The target is the NADH:ubiquinone oxidoreductase 30 kDa subunit domain-containing protein from Thermoprotei.

Target sequence: MREEEIVEELKKKLGGVLKEVKIQRARRVTIVVDREHYKEVLKALKDMGVDFLEAITGVDAGDHFEVIAHVGRDISVAVKALVPKDDPRVDSVVDIFRGAELYEREAWEMLGIIFEGNPRLRRAFLPEDWPEGVYPLRKDYRPEHPKPLR

Starting minibinder sequence: GRKFKSEEEVYERYLELLSELGDFEVERGFVIKKKLKDYSIWNAFFFIKDEDGEEMSDLIRFYVRN

All structures and binding effects described here, however plausible, were computed rather than measured.

## Trial 1: position 61

For binding to the target, Arg61Val was predicted to be harmful. In the starting design, our first baseline, Arg61 on the binder's third strand made a salt bridge and a backbone hydrogen bond to the target's Glu106. With valine, no reliable complex emerged. Valine suits strands but is short and uncharged, so the lost charge pairing was a likely cause.

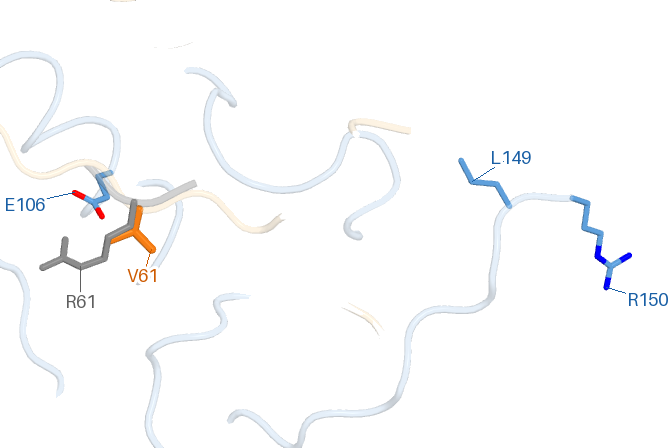
Arg61Val beside the target's Glu106, Leu149 and Arg150, with the old side chain gray, the new one orange and target residues blue. The close-ups each come from a single predicted structure, whose polar contacts are dashed; the text follows the consensus of the predictions, so the two can differ.

## Trial 2: positions 17, 58 and 59

Following Leu17Ile + Asp58Phe + Leu59Pro, the binder was expected to bind less tightly. Leu17, on its helix, had rested against the target's Leu102, Ala124 and Phe125, while Asp58 and Leu59 had hydrogen-bonded through their backbones to the target's Tyr103. The mutant could not be placed with confidence. Proline lacks a backbone NH and disrupts strands, making it a suspect, but any of the three could have contributed.

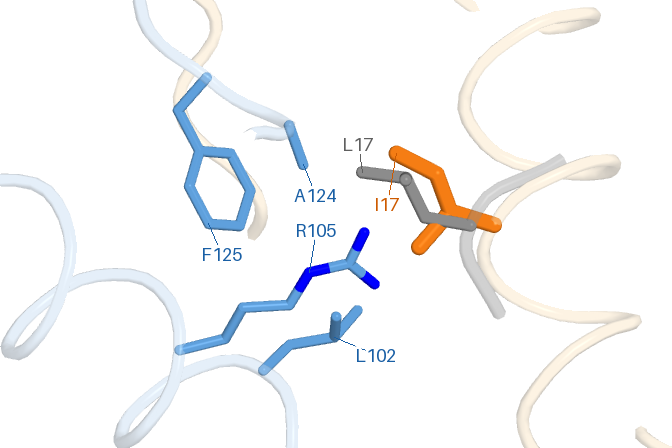
Leu17Ile with the target's Leu102, Arg105, Ala124 and Phe125.

## Trial 3: position 58

Under Asp58Gln, predicted affinity went up sharply. Aspartate had leaned on the target's Tyr103 and made a backbone hydrogen bond to it; glutamine instead hydrogen-bonded to the backbone of the target's Gly99. Elsewhere, the binder's Tyr63 gained packing against the target's Phe125, and its Arg61 lost the backbone bond to Glu106.

Glutamine reaches farther than aspartate, can donate hydrogen bonds and has no charge to shed water from, all of which probably suited this spot. This design became the baseline.

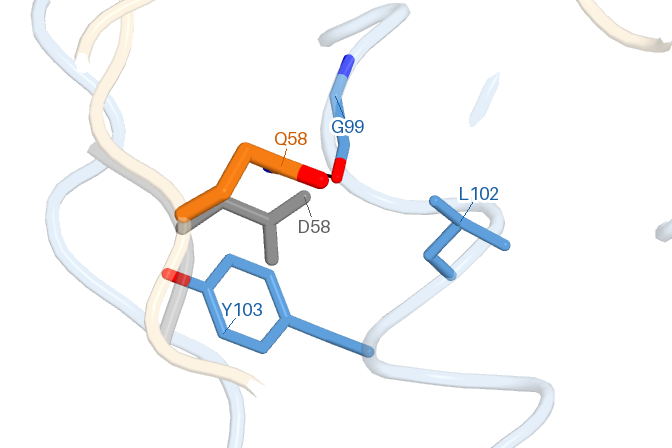
Asp58Gln with the target's Gly99, Leu102 and Tyr103.

## Trial 4: position 22

According to the prediction, Gly22Ser made the binder much worse at holding the target. Gly22, in a loop just past the helix, had only grazed the target's Arg98, yet the serine version had no dependable binding mode. So faint a contact did not explain the result. Glycine can adopt backbone angles that strain other residues, and the loop may have needed that freedom.

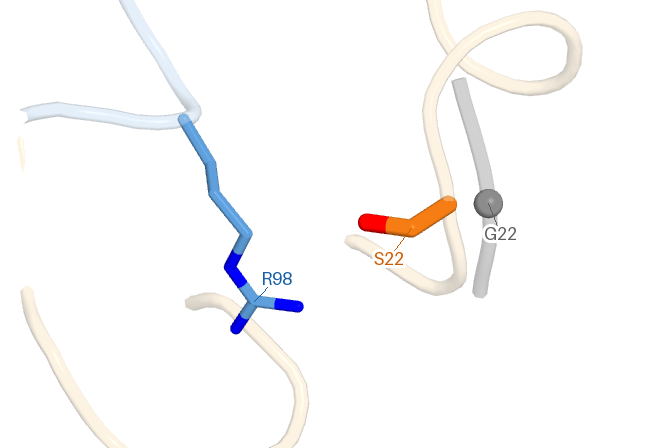
Gly22Ser near the target's Arg98.

## Trial 5: positions 3, 37 and 59

Introducing Lys3Gln + Lys37Glu + Leu59Ala lowered predicted binding greatly. Neither loop lysine had a stable target contact; Gln3 made none, and Glu37 only brushed the target's Pro143. Ala59 kept the backbone bond to the target's Tyr103.

The larger changes lay elsewhere. The binder's Phe47, Glu54 and Tyr63 lost contacts with the target's Phe52, Lys46 and Phe125, respectively. The binder's Gln58 gained packing on Tyr103, and its Arg13 bonded to the Ala124 backbone but came near the like-charged Arg105. Shrinking Leu59 may have unsettled the strand, though this was not tested alone.

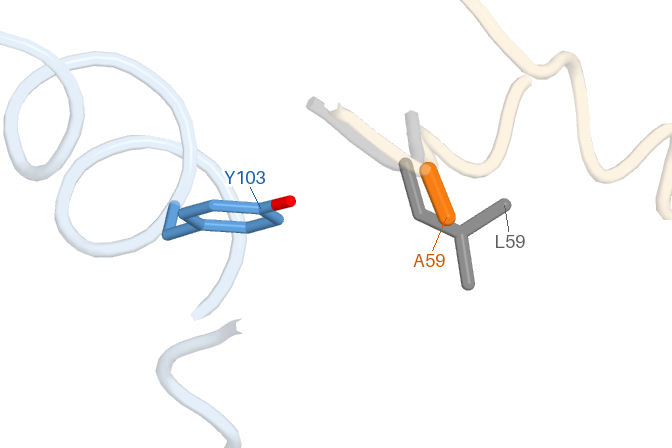
Leu59Ala beside the target's Tyr103.

## Trial 6: position 55

What came of Glu55Leu was a decline in modelled binding. Glu55, on the third strand, had both packed against the target's Phe52 and formed a salt bridge with its Arg73. Leucine kept only the packing. Glutamate apparently did two jobs here, with its carbon stem against the ring and its charged tip at the arginine.

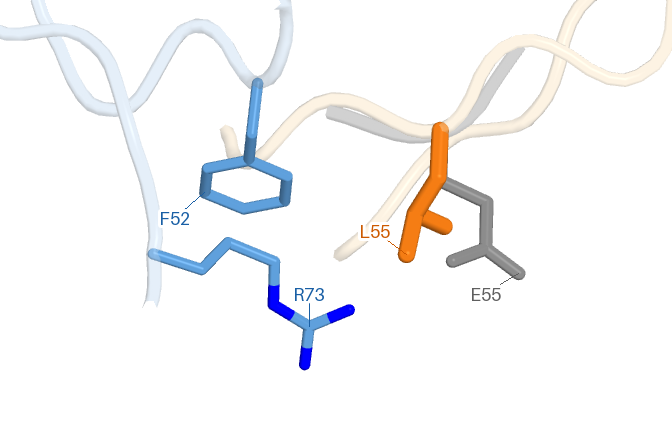
Glu55Leu with the target's Phe52 and Arg73.

## Trial 7: positions 17 and 57

For predicted binding, Leu17Val + Ser57Ala was very harmful. The binder's Ser57 had touched the target's Phe52 and hydrogen-bonded to Leu53, Glu54 and Tyr103, while Leu17 had covered the patch around Leu102. No trustworthy complex was found for the mutant. Valine shortened a hydrophobic anchor and alanine removed a hydroxyl, so either or both could have been responsible.

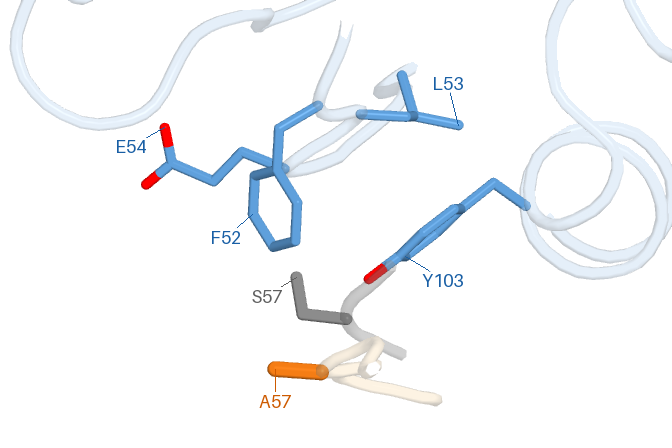
Ser57Ala with the target's Phe52, Leu53, Glu54 and Tyr103.

## Trial 8: position 17

Following Leu17Phe, the binder was predicted to hold the target less tightly. Whereas leucine had nestled against the target's Leu102, Ala124 and Phe125, phenylalanine made no lasting contact, and the binder sat in a different orientation. This single mutation suggested that hydrophobicity was not enough: the patch seemed to prefer leucine's shape to a large, rigid ring.

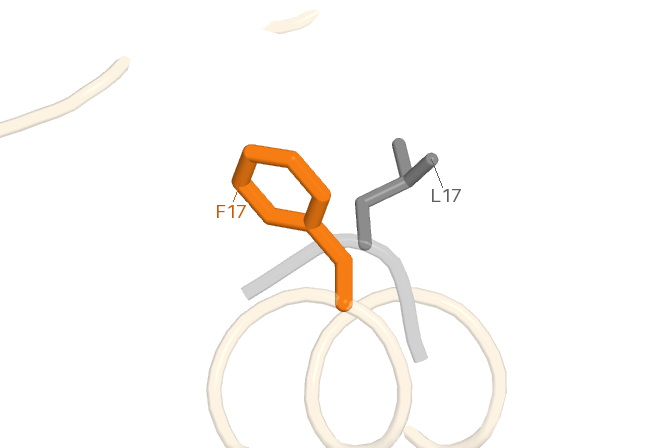
Leu17Phe, with the old binder overlaid on the new pose and no target residue near enough to draw.

## Trial 9: positions 14, 35 and 37

Under Tyr14Ala + Lys35Glu + Lys37Glu, computed affinity went up. Tyr14, on the helix, had packed against the target's Leu102. Alanine gave up that contact, and the binder's Ile60 gained one with the same leucine. Positions 35 and 37 had no consistent target contact before or after. The binder's Leu21 lost its backbone bond to the target's Arg98, and its Phe47 and Glu54 again let go of Phe52 and Lys46.

Removing the ring may have let the strand settle closer, or the added negative charge may have complemented the target's basic residues. The contacts could not decide this, and all three mutations entered the baseline.

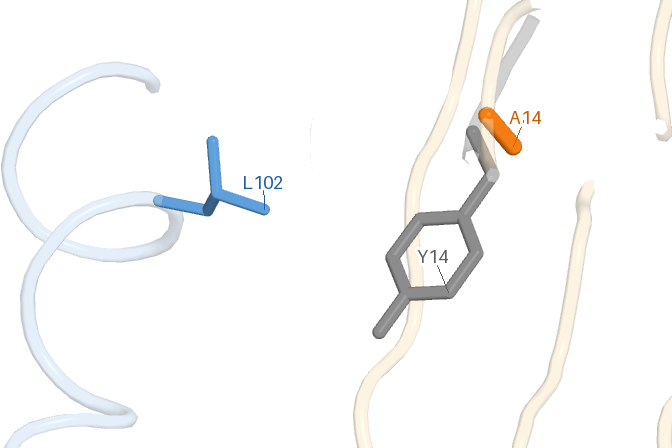
Tyr14Ala beside the target's Leu102.

## Trial 10: positions 3, 17 and 51

According to the prediction, Lys3Arg + Leu17Ala + Glu51Asp left the binder far worse at holding the target. Leu17 had packed against the target's Leu102 and Ala124, and the binder's loop residue Glu51 had formed a salt bridge with the target's Arg98. Both shorter replacements lost their partners, and the binding mode changed. Position 3 had no regular contact with either side chain. The result fitted a need for leucine at 17, without separating that from the lost bridge.

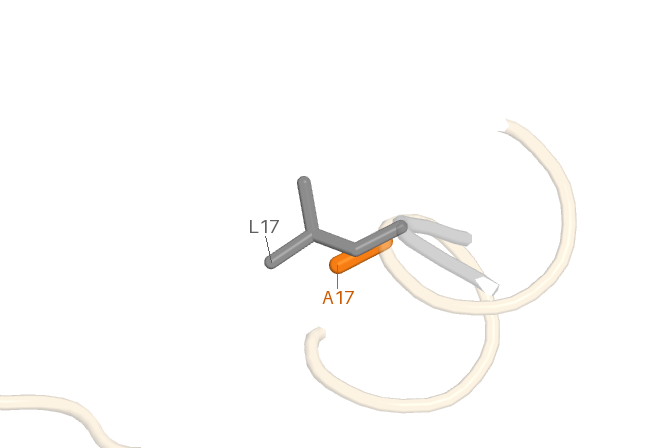
Leu17Ala, with the old binder superimposed on the new pose and no target residue close enough to show.

## Trial 11: positions 24 and 54

Introducing Phe24Leu + Glu54Asp raised predicted binding. The binder's Phe24, in a loop, had lain against the target's Arg98, a contact leucine did not keep. On the third strand, Glu54 had by then no steady partner, whereas Asp54 formed a salt bridge with the target's Lys46, despite lying near the target's like-charged Asp51.

The binder's Leu18 also gained packing on Leu102, and its Phe47 and Glu55 on Phe52, while its Gln58 lost the bond to Gly99. A better seating of helix and strand may have outweighed the losses. Both mutations were carried into the baseline.

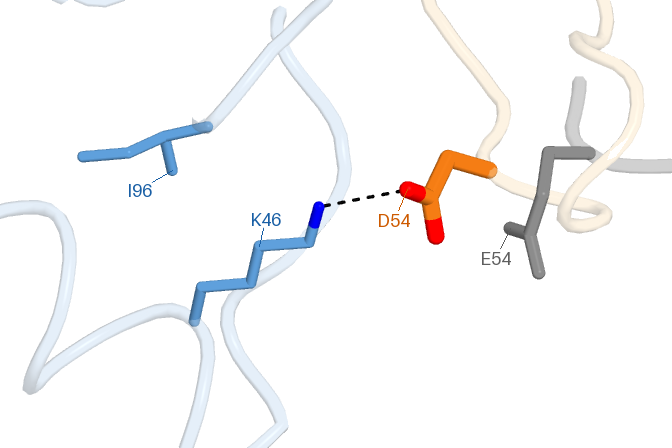
Glu54Asp with the target's Lys46 and Ile96.

## Trial 12: position 60

Ile60Met brought no real shift in predicted binding. Isoleucine, on the third strand, had touched the target's Leu102 and Phe125. Methionine kept only Phe125, while the binder's Tyr63 picked up the target's Pro127. The exchanges may have balanced, suggesting some tolerance for hydrophobic shape here. The baseline kept isoleucine.

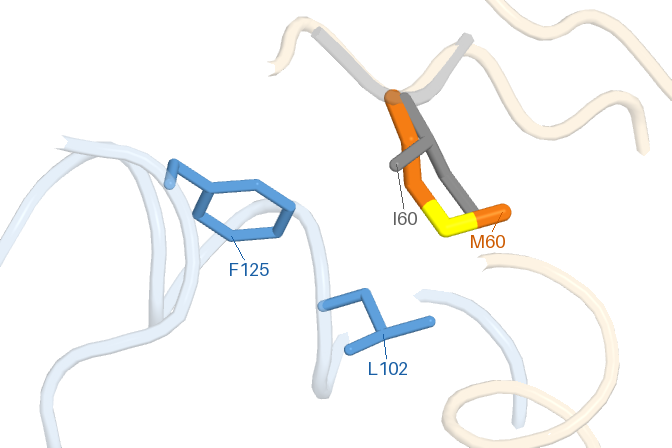
Ile60Met with the target's Leu102 and Phe125.

## Trial 13: positions 24 and 59

For binding to the target, Leu24Phe + Leu59Ala was predicted to be severely harmful. Leu24 had no stable target contact, and Leu59 had only its backbone bond to the target's Tyr103, yet the mutant gave no convincing complex. Earlier baselines had accommodated Phe24, whereas Leu59Ala had now appeared in two large declines. Leu59 may therefore have supported the binder's own fold, although neither trial isolated it.

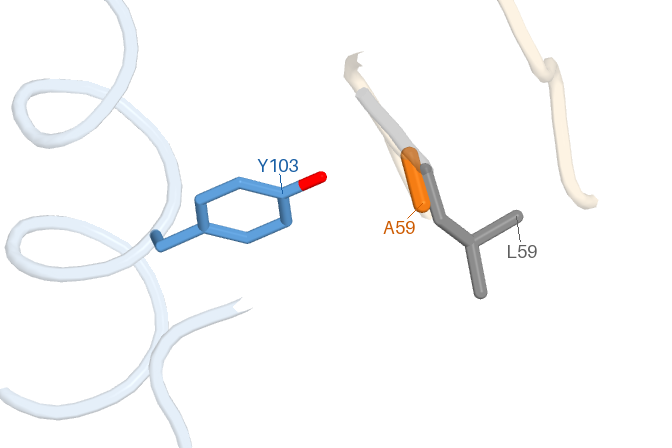
Leu59Ala next to the target's Tyr103.

## Trial 14: positions 2 and 57

Following Arg2Trp + Ser57Ala, the binder was expected to bind far less tightly. Arg2, near the binder's N-terminus, had skimmed the target's Glu128, and tryptophan touched Pro127 and Glu128 only lightly. Ala57 kept its contacts with the target's Phe52 and Tyr103, but lost both the backbone pairing with Leu53 and the hydrogen bond to the Glu54 backbone. The binder's Phe47 and Phe62 also came away from Phe52 and Phe125.

Together with trial 7, this suggested that the serine hydroxyl helped pin the strand in place, though a second mutation was present each time.

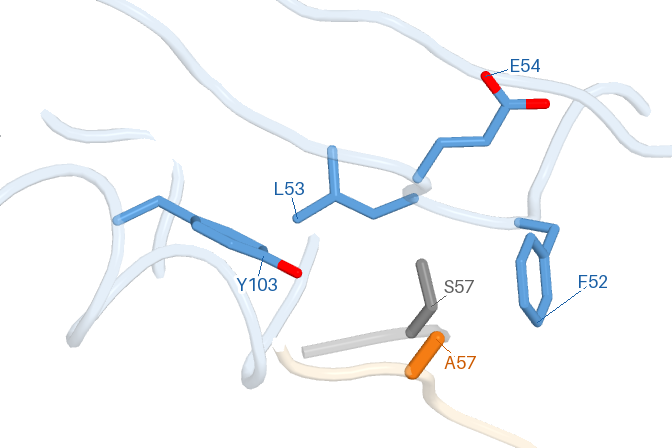
Ser57Ala among the target's Phe52, Leu53, Glu54 and Tyr103.

## Trial 15: positions 2 and 54

Under Arg2Ile + Asp54Glu, predicted affinity went down. Like the arginine, Ile2 made only glancing contact, here with the target's Ala124 and Glu128. The binder's Glu54 kept the salt bridge to the target's Lys46 and was no longer close to Asp51. However, the packing gained in trial 11 by the binder's Leu18, Phe47 and Glu55 disappeared. The bridge alone thus seemed insufficient. The shorter aspartate may have seated the binder better, but losing Arg2 could also have mattered.

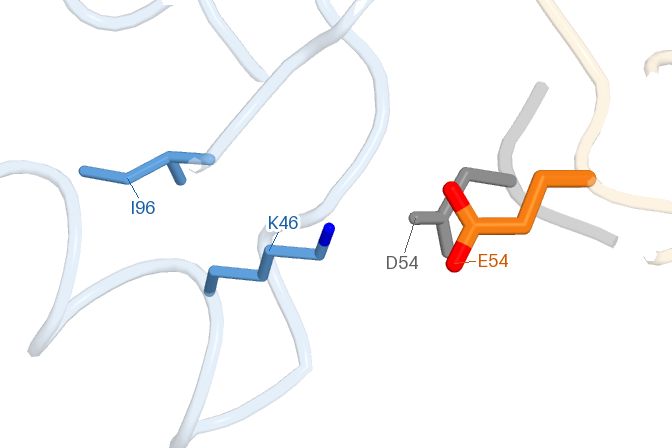
Asp54Glu with the target's Lys46 and Ile96.

## Trial 16: positions 20 and 50

According to the prediction, Glu20Lys + Asp50Gln made the binder much worse at holding the target. Glu20, on the helix, had formed salt bridges with the target's Arg105, Arg120 and Arg122, despite the nearby Glu101. Asp50, on the second strand, had only just reached the target's Arg98. Neither replacement kept a steady contact, and the binder docked differently. Placing a positive charge among three arginines was the likelier cause, though the mutations were tested together.

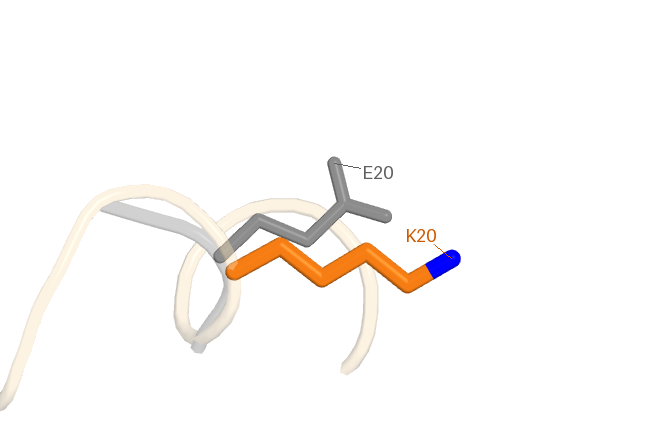
Glu20Lys, with the old binder laid over the new pose and no target residue within drawing distance.

## The best design

The design from trial 11 finished best, with a confidently modelled interface and far better predicted binding than the start. It carried Tyr14Ala + Phe24Leu + Lys35Glu + Lys37Glu + Glu54Asp + Asp58Gln.

Final sequence: GRKFKSEEEVYERALELLSELGDLEVERGFVIKKELEDYSIWNAFFFIKDEDGDEMSQLIRFYVRN

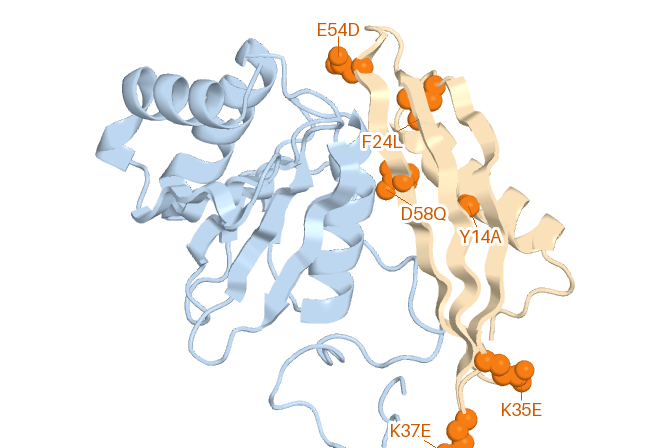
The final complex, with the target pale blue, the binder pale orange and side chains that differ from the start as orange spheres.

## What the predictions favored

The predictions favored a binder whose third strand paired with the target's backbone, through Ser57 to Leu53 and Tyr63 to Phe125. Along that strand, they favored acids at 54 and 55 for the target's Lys46 and Arg73, serine at 57, leucine at 59, and arginine at 61 for the target's Glu106. Glutamine at 58, which ended up against the target's Leu102 and Tyr103, gave the clearest predicted gain from one mutation. Position 60 accepted isoleucine or methionine beside the target's Phe125.

On the helix, they favored leucine at 17 for the hydrophobic patch around the target's Leu102, glutamate at 20 for its arginine cluster, and glycine in the loop at 22. The binder's Leu21, Tyr39, Phe62, Tyr63 and Arg65 also carried the modelled interface but were never varied.

The changes to avoid were a hydrophobic residue in place of the charge at 55 or 61, an aromatic ring at 17, and serine at 22. On evidence from combined mutations only, the predictions also argued against smaller or β-branched residues at 17, lysine at 20, alanine at 57, and alanine or proline at 59.